# A minibinder against the preprotein translocase subunit SecB

Target, preprotein translocase subunit SecB (possibly a single domain of it): MAKDKKEENKIFNFQIKSIELIKQNFALPVNQIEAITNFNFNIGLEQKLDHVNKLIIVITHIDIFKTEDLDLKLGSASVACVFTIEKYEEVVQIDKKGITHIEEYITQTLNSISISTTRGVLSQLFRGTFLHNAILPIVNPKSFKTAPIPKDK

Starting binder: NEELRELDIEALSPRRARVRVRAGDRERAFVVSQSAIAAVLRVFNRHAELVEEILRELESFAVDEADQ

Predicted starting complex, target first:
Amino acid sequence: MAKDKKEENKIFNFQIKSIELIKQNFALPVNQIEAITNFNFNIGLEQKLDHVNKLIIVITHIDIFKTEDLDLKLGSASVACVFTIEKYEEVVQIDKKGITHIEEYITQTLNSISISTTRGVLSQLFRGTFLHNAILPIVNPKSFKTAPIPKDK
Amino acid sequence: NEELRELDIEALSPRRARVRVRAGDRERAFVVSQSAIAAVLRVFNRHAELVEEILRELESFAVDEADQ
Repeated sequence: MAKDKKEENKIFNFQIKSIELIKQNFALPVNQIEAITNFNFNIGLEQKLDHVNKLIIVITHIDIFKTEDLDLKLGSASVACVFTIEKYEEVVQIDKKGITHIEEYITQTLNSISISTTRGVLSQLFRGTFLHNAILPIVNPKSFKTAPIPKDK
Repeated sequence: NEELRELDIEALSPRRARVRVRAGDRERAFVVSQSAIAAVLRVFNRHAELVEEILRELESFAVDEADQ
């Protein structure tokens, strides 16, 4: 953005540099004859920053359970969305105490994109498996807490 | 005690992933090409009377850790 305007005219330009399936786990109940159709999900979000390369990395952590047996984790996956951003220093601000600040609406936008991207990745990954019916639900991104960024790391 | 078959896949690089499979008391670990992961999952999901058949077929995707 060339000039500051009123708050409603803020412009940020994000691009996805990469989408990476970091880790996945499956636990197939070999005696399960009937297709599983009801799933519970645990969704976690983690944000990392790379100040050198000016990257914001959002990692979505998914645990999948059979609704009737929440002690049995059927699978898990971790998907990283790596974002580049114009004007990184305006978006990722470090205060005088060394604390990193990113405006909440930006964080919520990146989290929403990351959850939606993860849904697509897992939908394709699970085709032809016992998890083919496990579709990550549409969720309100405001309901998630992003893990704090460690100061020493 | 043989009611679960477990598969762990961890990316090592853009080209390679480590696969660990556990069934009962058996565990196998090997490296595969990232392009083979979909096929690994399909084999893992198959019904087979003998777990050893699944383990052998999964291991057939193994490649050397050295890239290139």

Structures and binding outcomes alike are computed inferences here, not laboratory observations.

## Asn45 to Thr

Binding of the binder after Asn45 to Thr is predicted to be far better than that of the parent, here the starting design. The variant becomes the new parent.

Residue 45 sits on the binder's helix, facing target Thr129 and Phe130. Asn45 packs against Thr129 and its side chain hydrogen-bonds to the backbone of Phe130. Thr45 gives up that bond but packs against both residues. Nearby, binder Leu41 adds contacts with target Phe126 and Thr129, and Arg42 reaches Gly128. A likely reason is that threonine's methyl group suits the side chain of Phe130 better than asparagine's fully polar amide does.

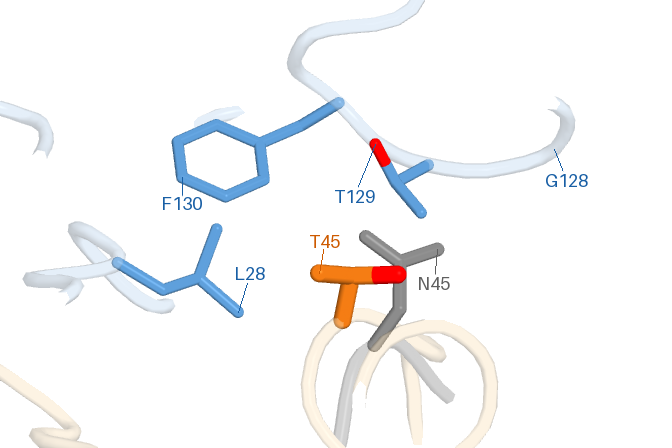
Asn45 to Thr in close-up, with the old side chain in gray, the new one in orange, and target Leu28, Gly128, Thr129 and Phe130 in blue. In every panel, a dashed line is a polar contact in that particular model; the discussion ignores those that don't recur across predictions.

## Ile9 to Phe with Leu41 to Met

Ile9 to Phe plus Leu41 to Met vs. the parent: weaker, by prediction. The parent stays.

Residue 9 lies on the binder's first strand, where its backbone pairs with that of target Gln24. Phe9 keeps this pairing and adds packing on target Phe26. On the helix, Leu41 touches target Phe26, Leu125, Phe126 and Thr129, whereas Met41 keeps only Phe26 and Thr129. The lost contacts at 41 may outweigh the gain at 9, but the pair cannot settle which replacement is responsible.

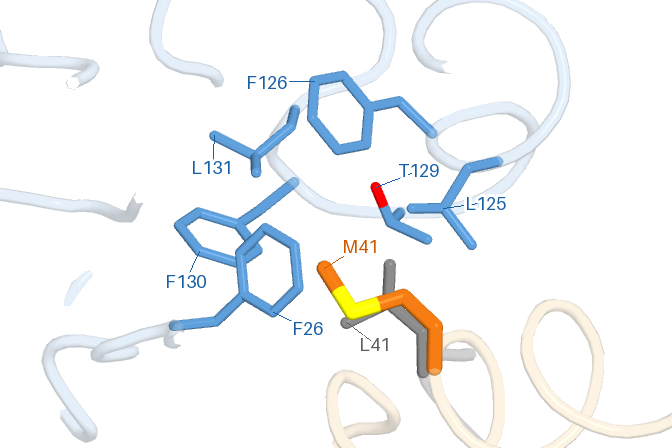
Leu41 to Met in close-up, with target Phe26, Leu125, Phe126, Thr129, Phe130 and Leu131.

## Leu41 to Met

With Leu41 to Met installed alone, the binder is expected to prove far inferior to the parent, which is kept.

Here Met41 packs against the same four target residues as leucine: Phe26, Leu125, Phe126 and Thr129. The contacts therefore do not explain the size of the loss. One possible reason is that methionine's more flexible chain is costlier to hold in place. What the variant does isolate is the replacement itself: by prediction, methionine is a poor substitute for leucine here.

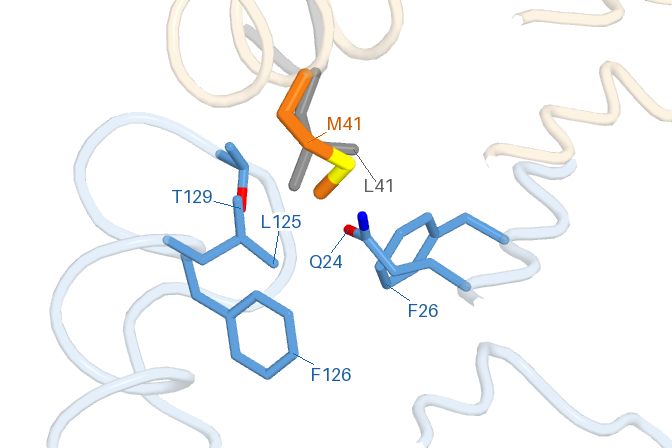
Leu41 to Met in close-up, with target Gln24, Phe26, Leu125, Phe126 and Thr129.

## Ile9 to Val with Arg42 to Met

Ile9 to Val plus Arg42 to Met is predicted to leave the binder about as strong as the parent. Neither replacement is carried forward.

Val9 does what Ile9 did: it packs on target Gln24 and keeps the backbone pairing there. On the helix, Arg42 packs on target Gly128, while Met42 makes only light contact with Arg127, Gly128 and Thr129. Binder His47 now packs on target Val30, and its side chain hydrogen-bonds to the backbone of Gln32. These gains may offset the looser fit at 42.

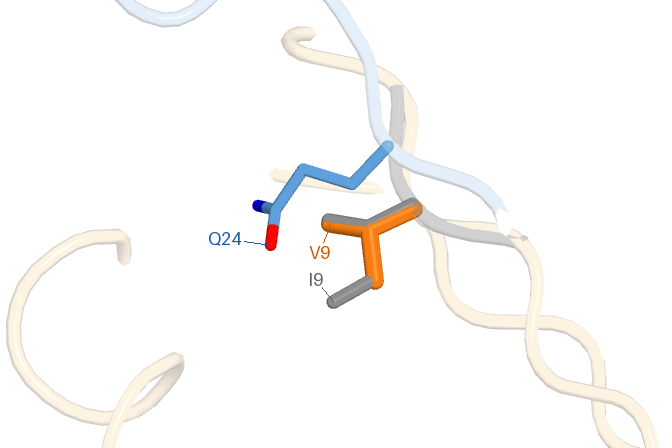
Ile9 to Val in close-up, with target Gln24.

## Ile9 to Phe with Val43 to Ala

Looking at Ile9 to Phe plus Val43 to Ala, the predicted binding verdict is favorable: better than the parent. Both replacements are carried forward.

Phe9 again holds the backbone pairing with target Gln24, packs on its side chain and reaches Phe26. Residue 43, on the helix, has no steady target contact as valine or as alanine. Thr45's side chain now hydrogen-bonds to the backbone of target Phe130. Aromatic packing between Phe9 and Phe26 is a plausible source of the gain, though Ala43 could also contribute through the binder's own fold.

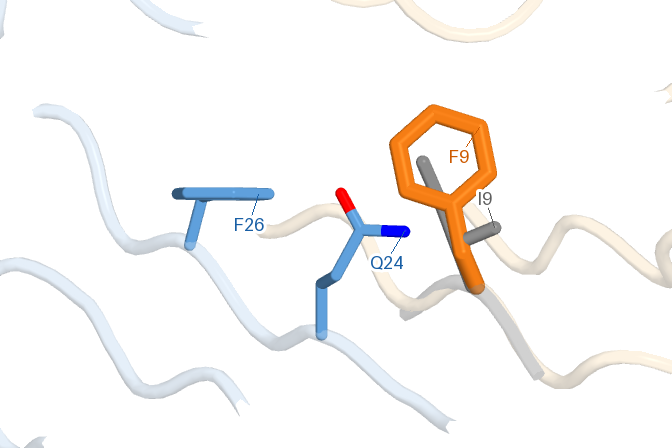
Ile9 to Phe in close-up, with target Gln24 and Phe26.

## Leu4 to Phe with Phe44 to Tyr

Binding of the binder after Leu4 to Phe plus Phe44 to Tyr is predicted to be far worse than that of the parent, which remains in place.

Leu4, on the first strand, packs on target Pro29 and Leu72. Phe4 keeps both and adds Ala27 and Leu28. Phe44, on the helix, packs on target Phe26 and Leu28; Tyr44 does too, and its side chain also hydrogen-bonds to their backbones. Thr45 loses its bond to Phe130. More contact thus accompanies a much poorer prediction, and the pair does not show which replacement does the harm.

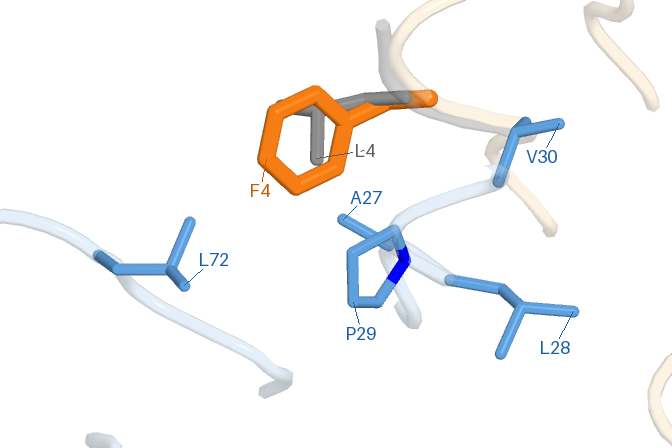
Leu4 to Phe in close-up, with target Ala27, Leu28, Pro29, Val30 and Leu72.

## Leu41 to Met with Glu49 to Lys

Leu41 to Met plus Glu49 to Lys vs. the parent: much weaker, by prediction. The parent stands.

Met41 holds target Phe26 and Thr129 but loses Leu125 and Phe126. Residue 49, in the loop after the helix, has no steady target contact with either side chain. Since methionine at 41 is already predicted to be very costly by itself, this result says little about Lys49.

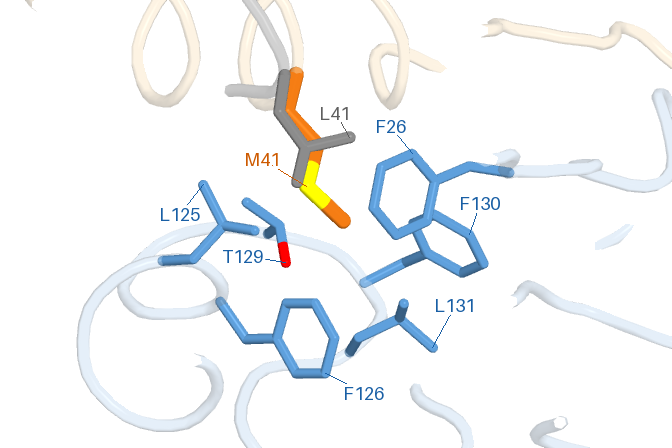
Leu41 to Met in close-up, with target Phe26, Leu125, Phe126, Thr129, Phe130 and Leu131.

## Phe9 to Asn

With Phe9 to Asn installed, the binder is expected to prove roughly equivalent to the parent. Phe9 is retained.

Asn9 gives up the packing on target Phe26 but gains a side-chain hydrogen bond to Gln24, while the backbone pairing persists. Elsewhere, Thr45 loses its bond to Phe130, and binder Glu2 comes near target Asp69, a like charge. A polar side chain meeting polar Gln24 probably compensates for the missing aromatic contact.

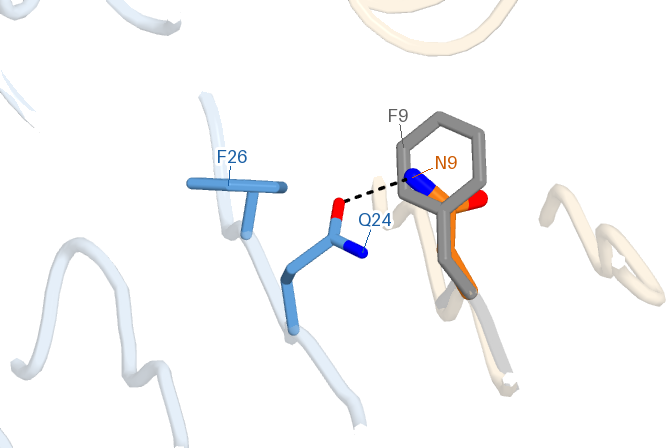
Phe9 to Asn in close-up, with target Gln24 and Phe26.

## Leu41 to Met with Ala66 to Asp

Leu41 to Met plus Ala66 to Asp is predicted to leave the binder far weaker than the parent, which is kept.

Met41 shifts its packing, keeping target Phe26 and Thr129 and exchanging Leu125 and Phe126 for Phe130 and Leu131. Residue 66, in a loop near the binder's end, has no steady target contact before or after. The loss fits the one predicted for methionine alone, so the effect of Asp66 stays unknown.

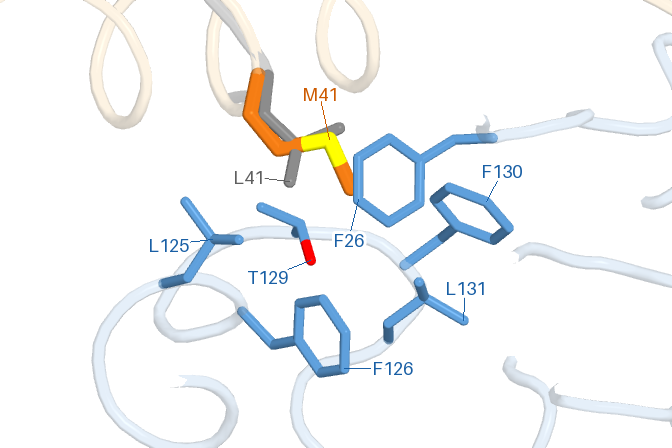
Leu41 to Met in close-up, with target Phe26, Leu125, Phe126, Thr129, Phe130 and Leu131.

## Leu4 to Arg with Arg5 to Lys

Looking at Leu4 to Arg plus Arg5 to Lys, the predicted binding verdict is unfavorable: worse than the parent, which does not change.

Arg4 loses target Pro29 and Leu72 and packs on Leu28 instead. Lys5, next along the strand, keeps the backbone pairing with Leu28 and packs on both Leu28 and Val30. Binder Leu7 loses its packing on Phe26. Placing a charge where leucine met greasy residues is a likely cost, but Lys5 may share the blame.

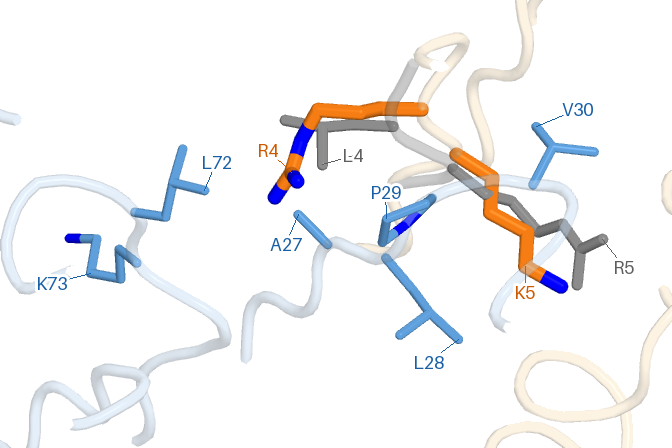
Leu4 to Arg and Arg5 to Lys in close-up, with target Ala27, Leu28, Pro29, Val30, Leu72 and Lys73.

## Phe44 to Tyr

Binding of the binder after Phe44 to Tyr is predicted to be far worse than that of the parent. Phe44 stays.

Tyr44 still packs on target Phe26 and Leu28, and its side chain hydrogen-bonds to the backbone of both. Around it, however, Leu4 loses Leu72, Arg5 loses its packing on Leu28, and Thr45 loses its bond to Phe130. The added hydroxyl probably sits poorly in a largely hydrophobic spot, and the new hydrogen bonds do not rescue the prediction.

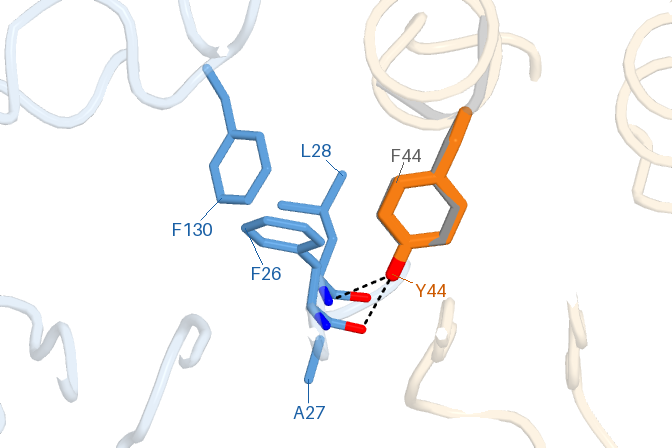
Phe44 to Tyr in close-up, with target Phe26, Ala27, Leu28 and Phe130.

## Arg5 to Ile

Arg5 to Ile vs. the parent: much weaker, by prediction. Arg5 is kept.

The backbone pairing with target Leu28 survives, but Ile5 packs on Val30 rather than on the Leu28 side chain. Leu4 loses Leu72, and both Leu7 and Phe44 lose Phe26. Ile5 is hydrophobic and meets a hydrophobic neighbor, yet the prediction drops. Losing arginine's charge and length may be the reason.

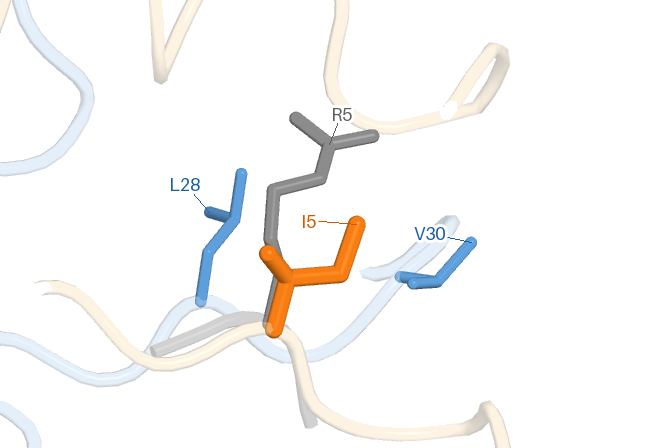
Arg5 to Ile in close-up, with target Leu28 and Val30.

## Phe9 to Ile with Phe44 to Gln

With Phe9 to Ile plus Phe44 to Gln installed, the binder is expected to prove far inferior to the parent, which remains.

Ile9 keeps target Gln24 but loses Phe26. Gln44 packs on Leu28 and hydrogen-bonds through its side chain to the backbone of Phe26, without packing on that ring. Leu7 also loses its packing there. Replacing an aromatic side chain with a polar one at 44 is a probable cost, though the pair leaves the shares undivided.

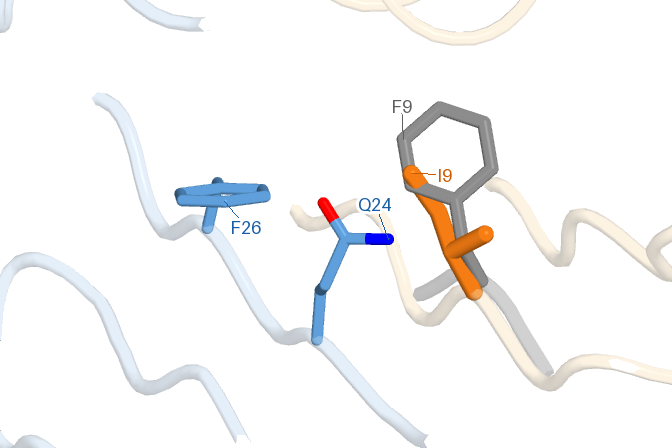
Phe9 to Ile in close-up, with target Gln24 and Phe26.

## Glu10 to Tyr with Arg42 to Leu

Glu10 to Tyr plus Arg42 to Leu is predicted to leave the binder weaker than the parent, which holds its place.

On the strand, Tyr10 grazes target Ile22 and Lys23 just as Glu10 did. Leu42 packs on Gly128 and adds Thr129. Leu41 loses Phe126, and Thr45 loses its bond to Phe130. Both replacements remove a charge, and Glu10's could have been favorable near Lys23, but nothing here separates the two effects.

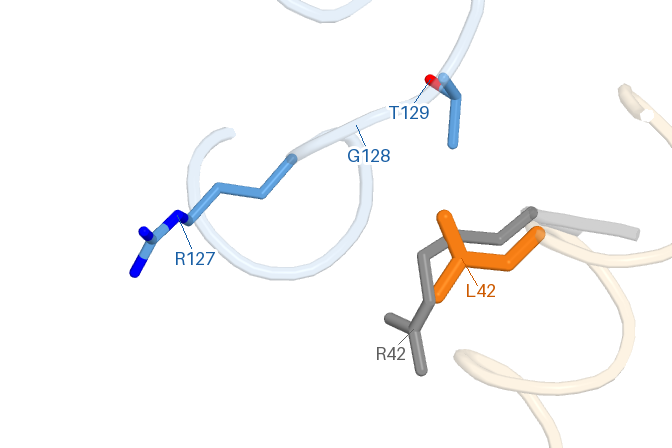
Arg42 to Leu in close-up, with target Arg127, Gly128 and Thr129.

## Arg5 to His with Arg42 to Lys

Looking at Arg5 to His plus Arg42 to Lys, the predicted binding verdict is unfavorable: worse than the parent. Both arginines stay.

His5 keeps the backbone pairing with target Leu28 but packs on Val30 instead of the Leu28 side chain. Lys42 still packs on Gly128. Phe44 loses Phe26, and Thr45 loses its bond to Phe130. The shorter histidine may fill the space at 5 less well, but Lys42 cannot be excluded as a contributor.

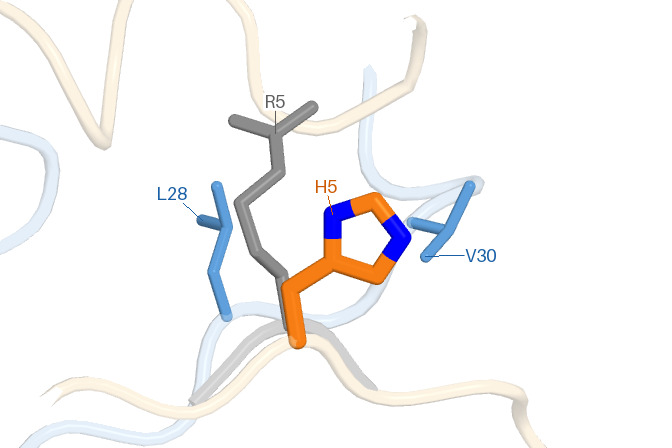
Arg5 to His in close-up, with target Leu28 and Val30.

## Leu4 to Lys with Arg5 to Val

Binding of the binder after Leu4 to Lys plus Arg5 to Val is predicted to be far worse than that of the parent, which is kept.

Lys4 only grazes target Ala27, Leu28, Pro29 and Val30, and no longer touches Leu72. Val5 keeps the backbone pairing with Leu28 but not the side-chain packing. Leu7 and Phe44 both lose Phe26. The pair puts charge where the parent has leucine and a hydrophobic side chain where it has arginine; either swap could be costly.

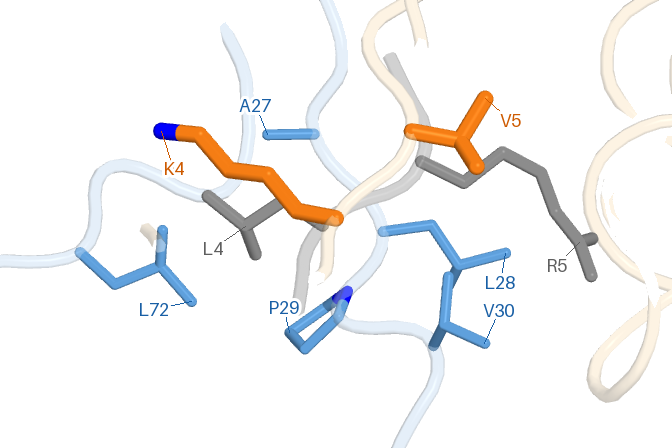
Leu4 to Lys and Arg5 to Val in close-up, with target Ala27, Leu28, Pro29, Val30 and Leu72.

## Glu3 to Gln with Ala38 to Val

Glu3 to Gln plus Ala38 to Val vs. the parent: much weaker, by prediction. Neither is adopted.

Gln3, at the start of the strand, keeps the backbone pairing with target Val30. Ala38, on the helix, lightly touches Leu125, and Val38 loses even that. Leu41 loses Phe126, while Arg42 trades its packing on Gly128 for a side-chain hydrogen bond to the backbone of Arg127. The contacts do not clearly explain so large a loss, nor assign it to one replacement.

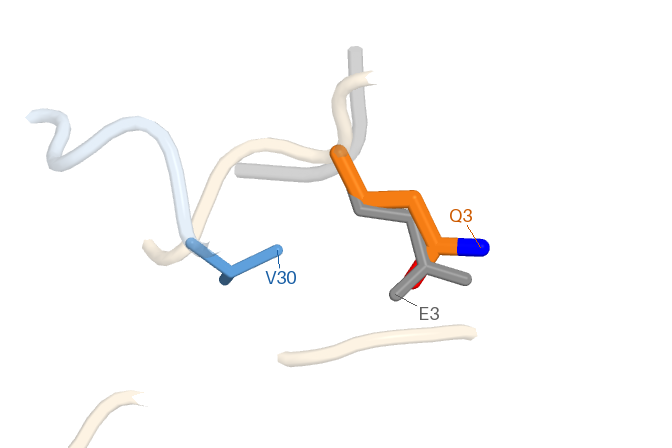
Glu3 to Gln in close-up, with target Val30.

## Arg5 to Ala

With Arg5 to Ala installed, the binder is expected to prove far inferior to the parent. Arg5 is retained.

Ala5 keeps the backbone pairing with target Leu28 but loses the side-chain packing on it. Phe44 also loses Phe26, and Thr45 its bond to Phe130. Because the pairing survives, the predicted loss probably stems from the missing bulk and charge of arginine's side chain.

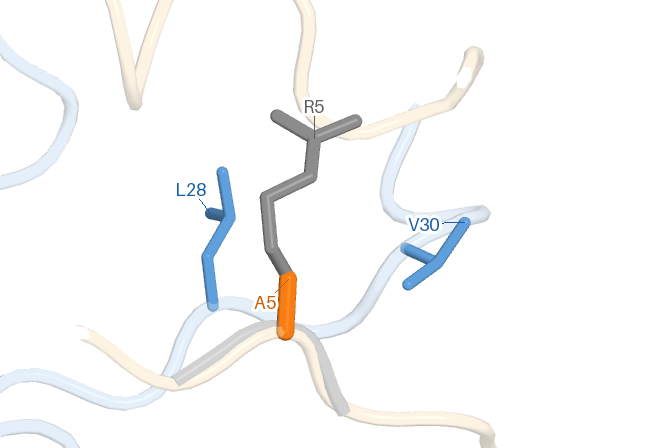
Arg5 to Ala in close-up, with target Leu28 and Val30.

## Glu49 to Lys with Leu50 to Asp

Glu49 to Lys plus Leu50 to Asp is predicted to leave the binder stronger than the parent. Both replacements are carried forward.

In the loop after the helix, Glu49 has no steady target contact, whereas Lys49 packs on target Val30. Residue 50 has none before or after. Phe44 loses its packing on Phe26. The long aliphatic part of lysine may suit Val30, but Asp50 could also help, for instance by making an exposed loop more polar.

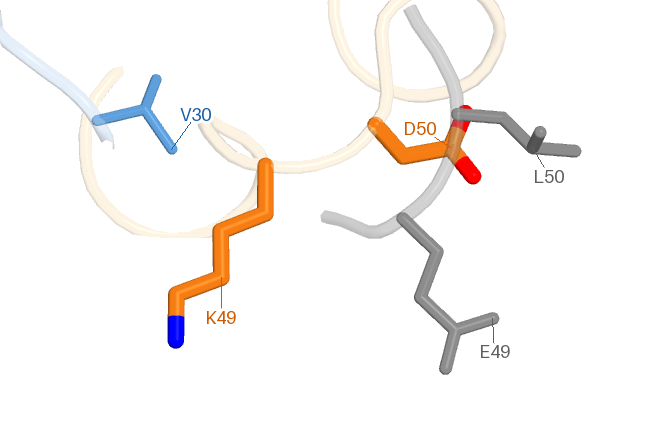
Glu49 to Lys and Leu50 to Asp in close-up, with the old binder laid onto the new pose and target Val30 drawn.

## The resulting design

The overall best is this last variant, carrying Phe9, Ala43, Thr45, Lys49 and Asp50. It is predicted to bind far better than the starting design.

Final binder: NEELRELDFEALSPRRARVRVRAGDRERAFVVSQSAIAAVLRAFTRHAKDVEEILRELESFAVDEADQ

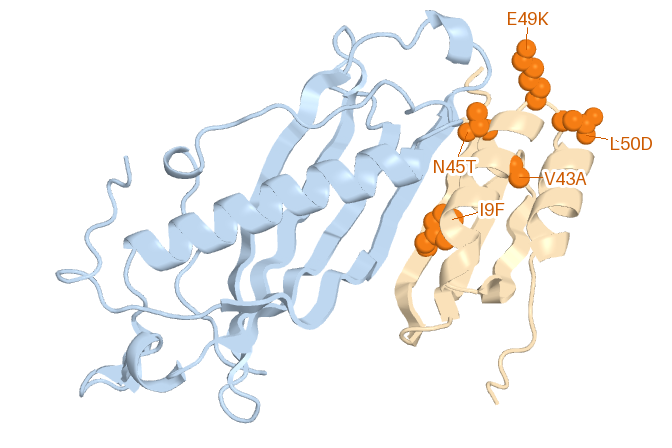
The whole final complex, with the target in pale blue, the binder in pale orange, and the side chains that differ from the start as orange spheres.

## What this target wants from a binder

The predictions favor a strand that pairs with target residues 22 to 30 and a helix that packs over Phe26, Leu28 and the stretch from Leu125 to Phe130. The strand's backbone pairing survives nearly every replacement, including very costly ones, so it is not enough by itself.

On the helix, position 41 favors leucine; methionine is predicted to be far worse alone and does poorly in every combination. Position 44 favors phenylalanine. Tyrosine alone is predicted to be far worse, and glutamine fares badly in a pair, so polar groups are best avoided there even when they offer hydrogen bonds. Position 45 favors threonine over asparagine, the clearest single gain.

On the strand, position 5 favors arginine. Alanine and isoleucine alone are predicted to be far worse; lysine, histidine and valine also lose, but only in pairs. Position 4 is best left as leucine, with some doubt, because its replacements always came with another. Position 9 is more forgiving: asparagine roughly matches phenylalanine, and phenylalanine's own share of the gain it arrived with is unproven.

Lys49 and Asp50 are favored together, as Phe9 and Ala43 were, without showing which matters more. Positions 3, 10, 38 and 42 remain open, since none was tested alone.

The broadest lesson is to distrust simple contact gains. Several variants here add packing or hydrogen bonds and are still predicted to bind worse, so the kind of side chain at each position matters more than how much it touches.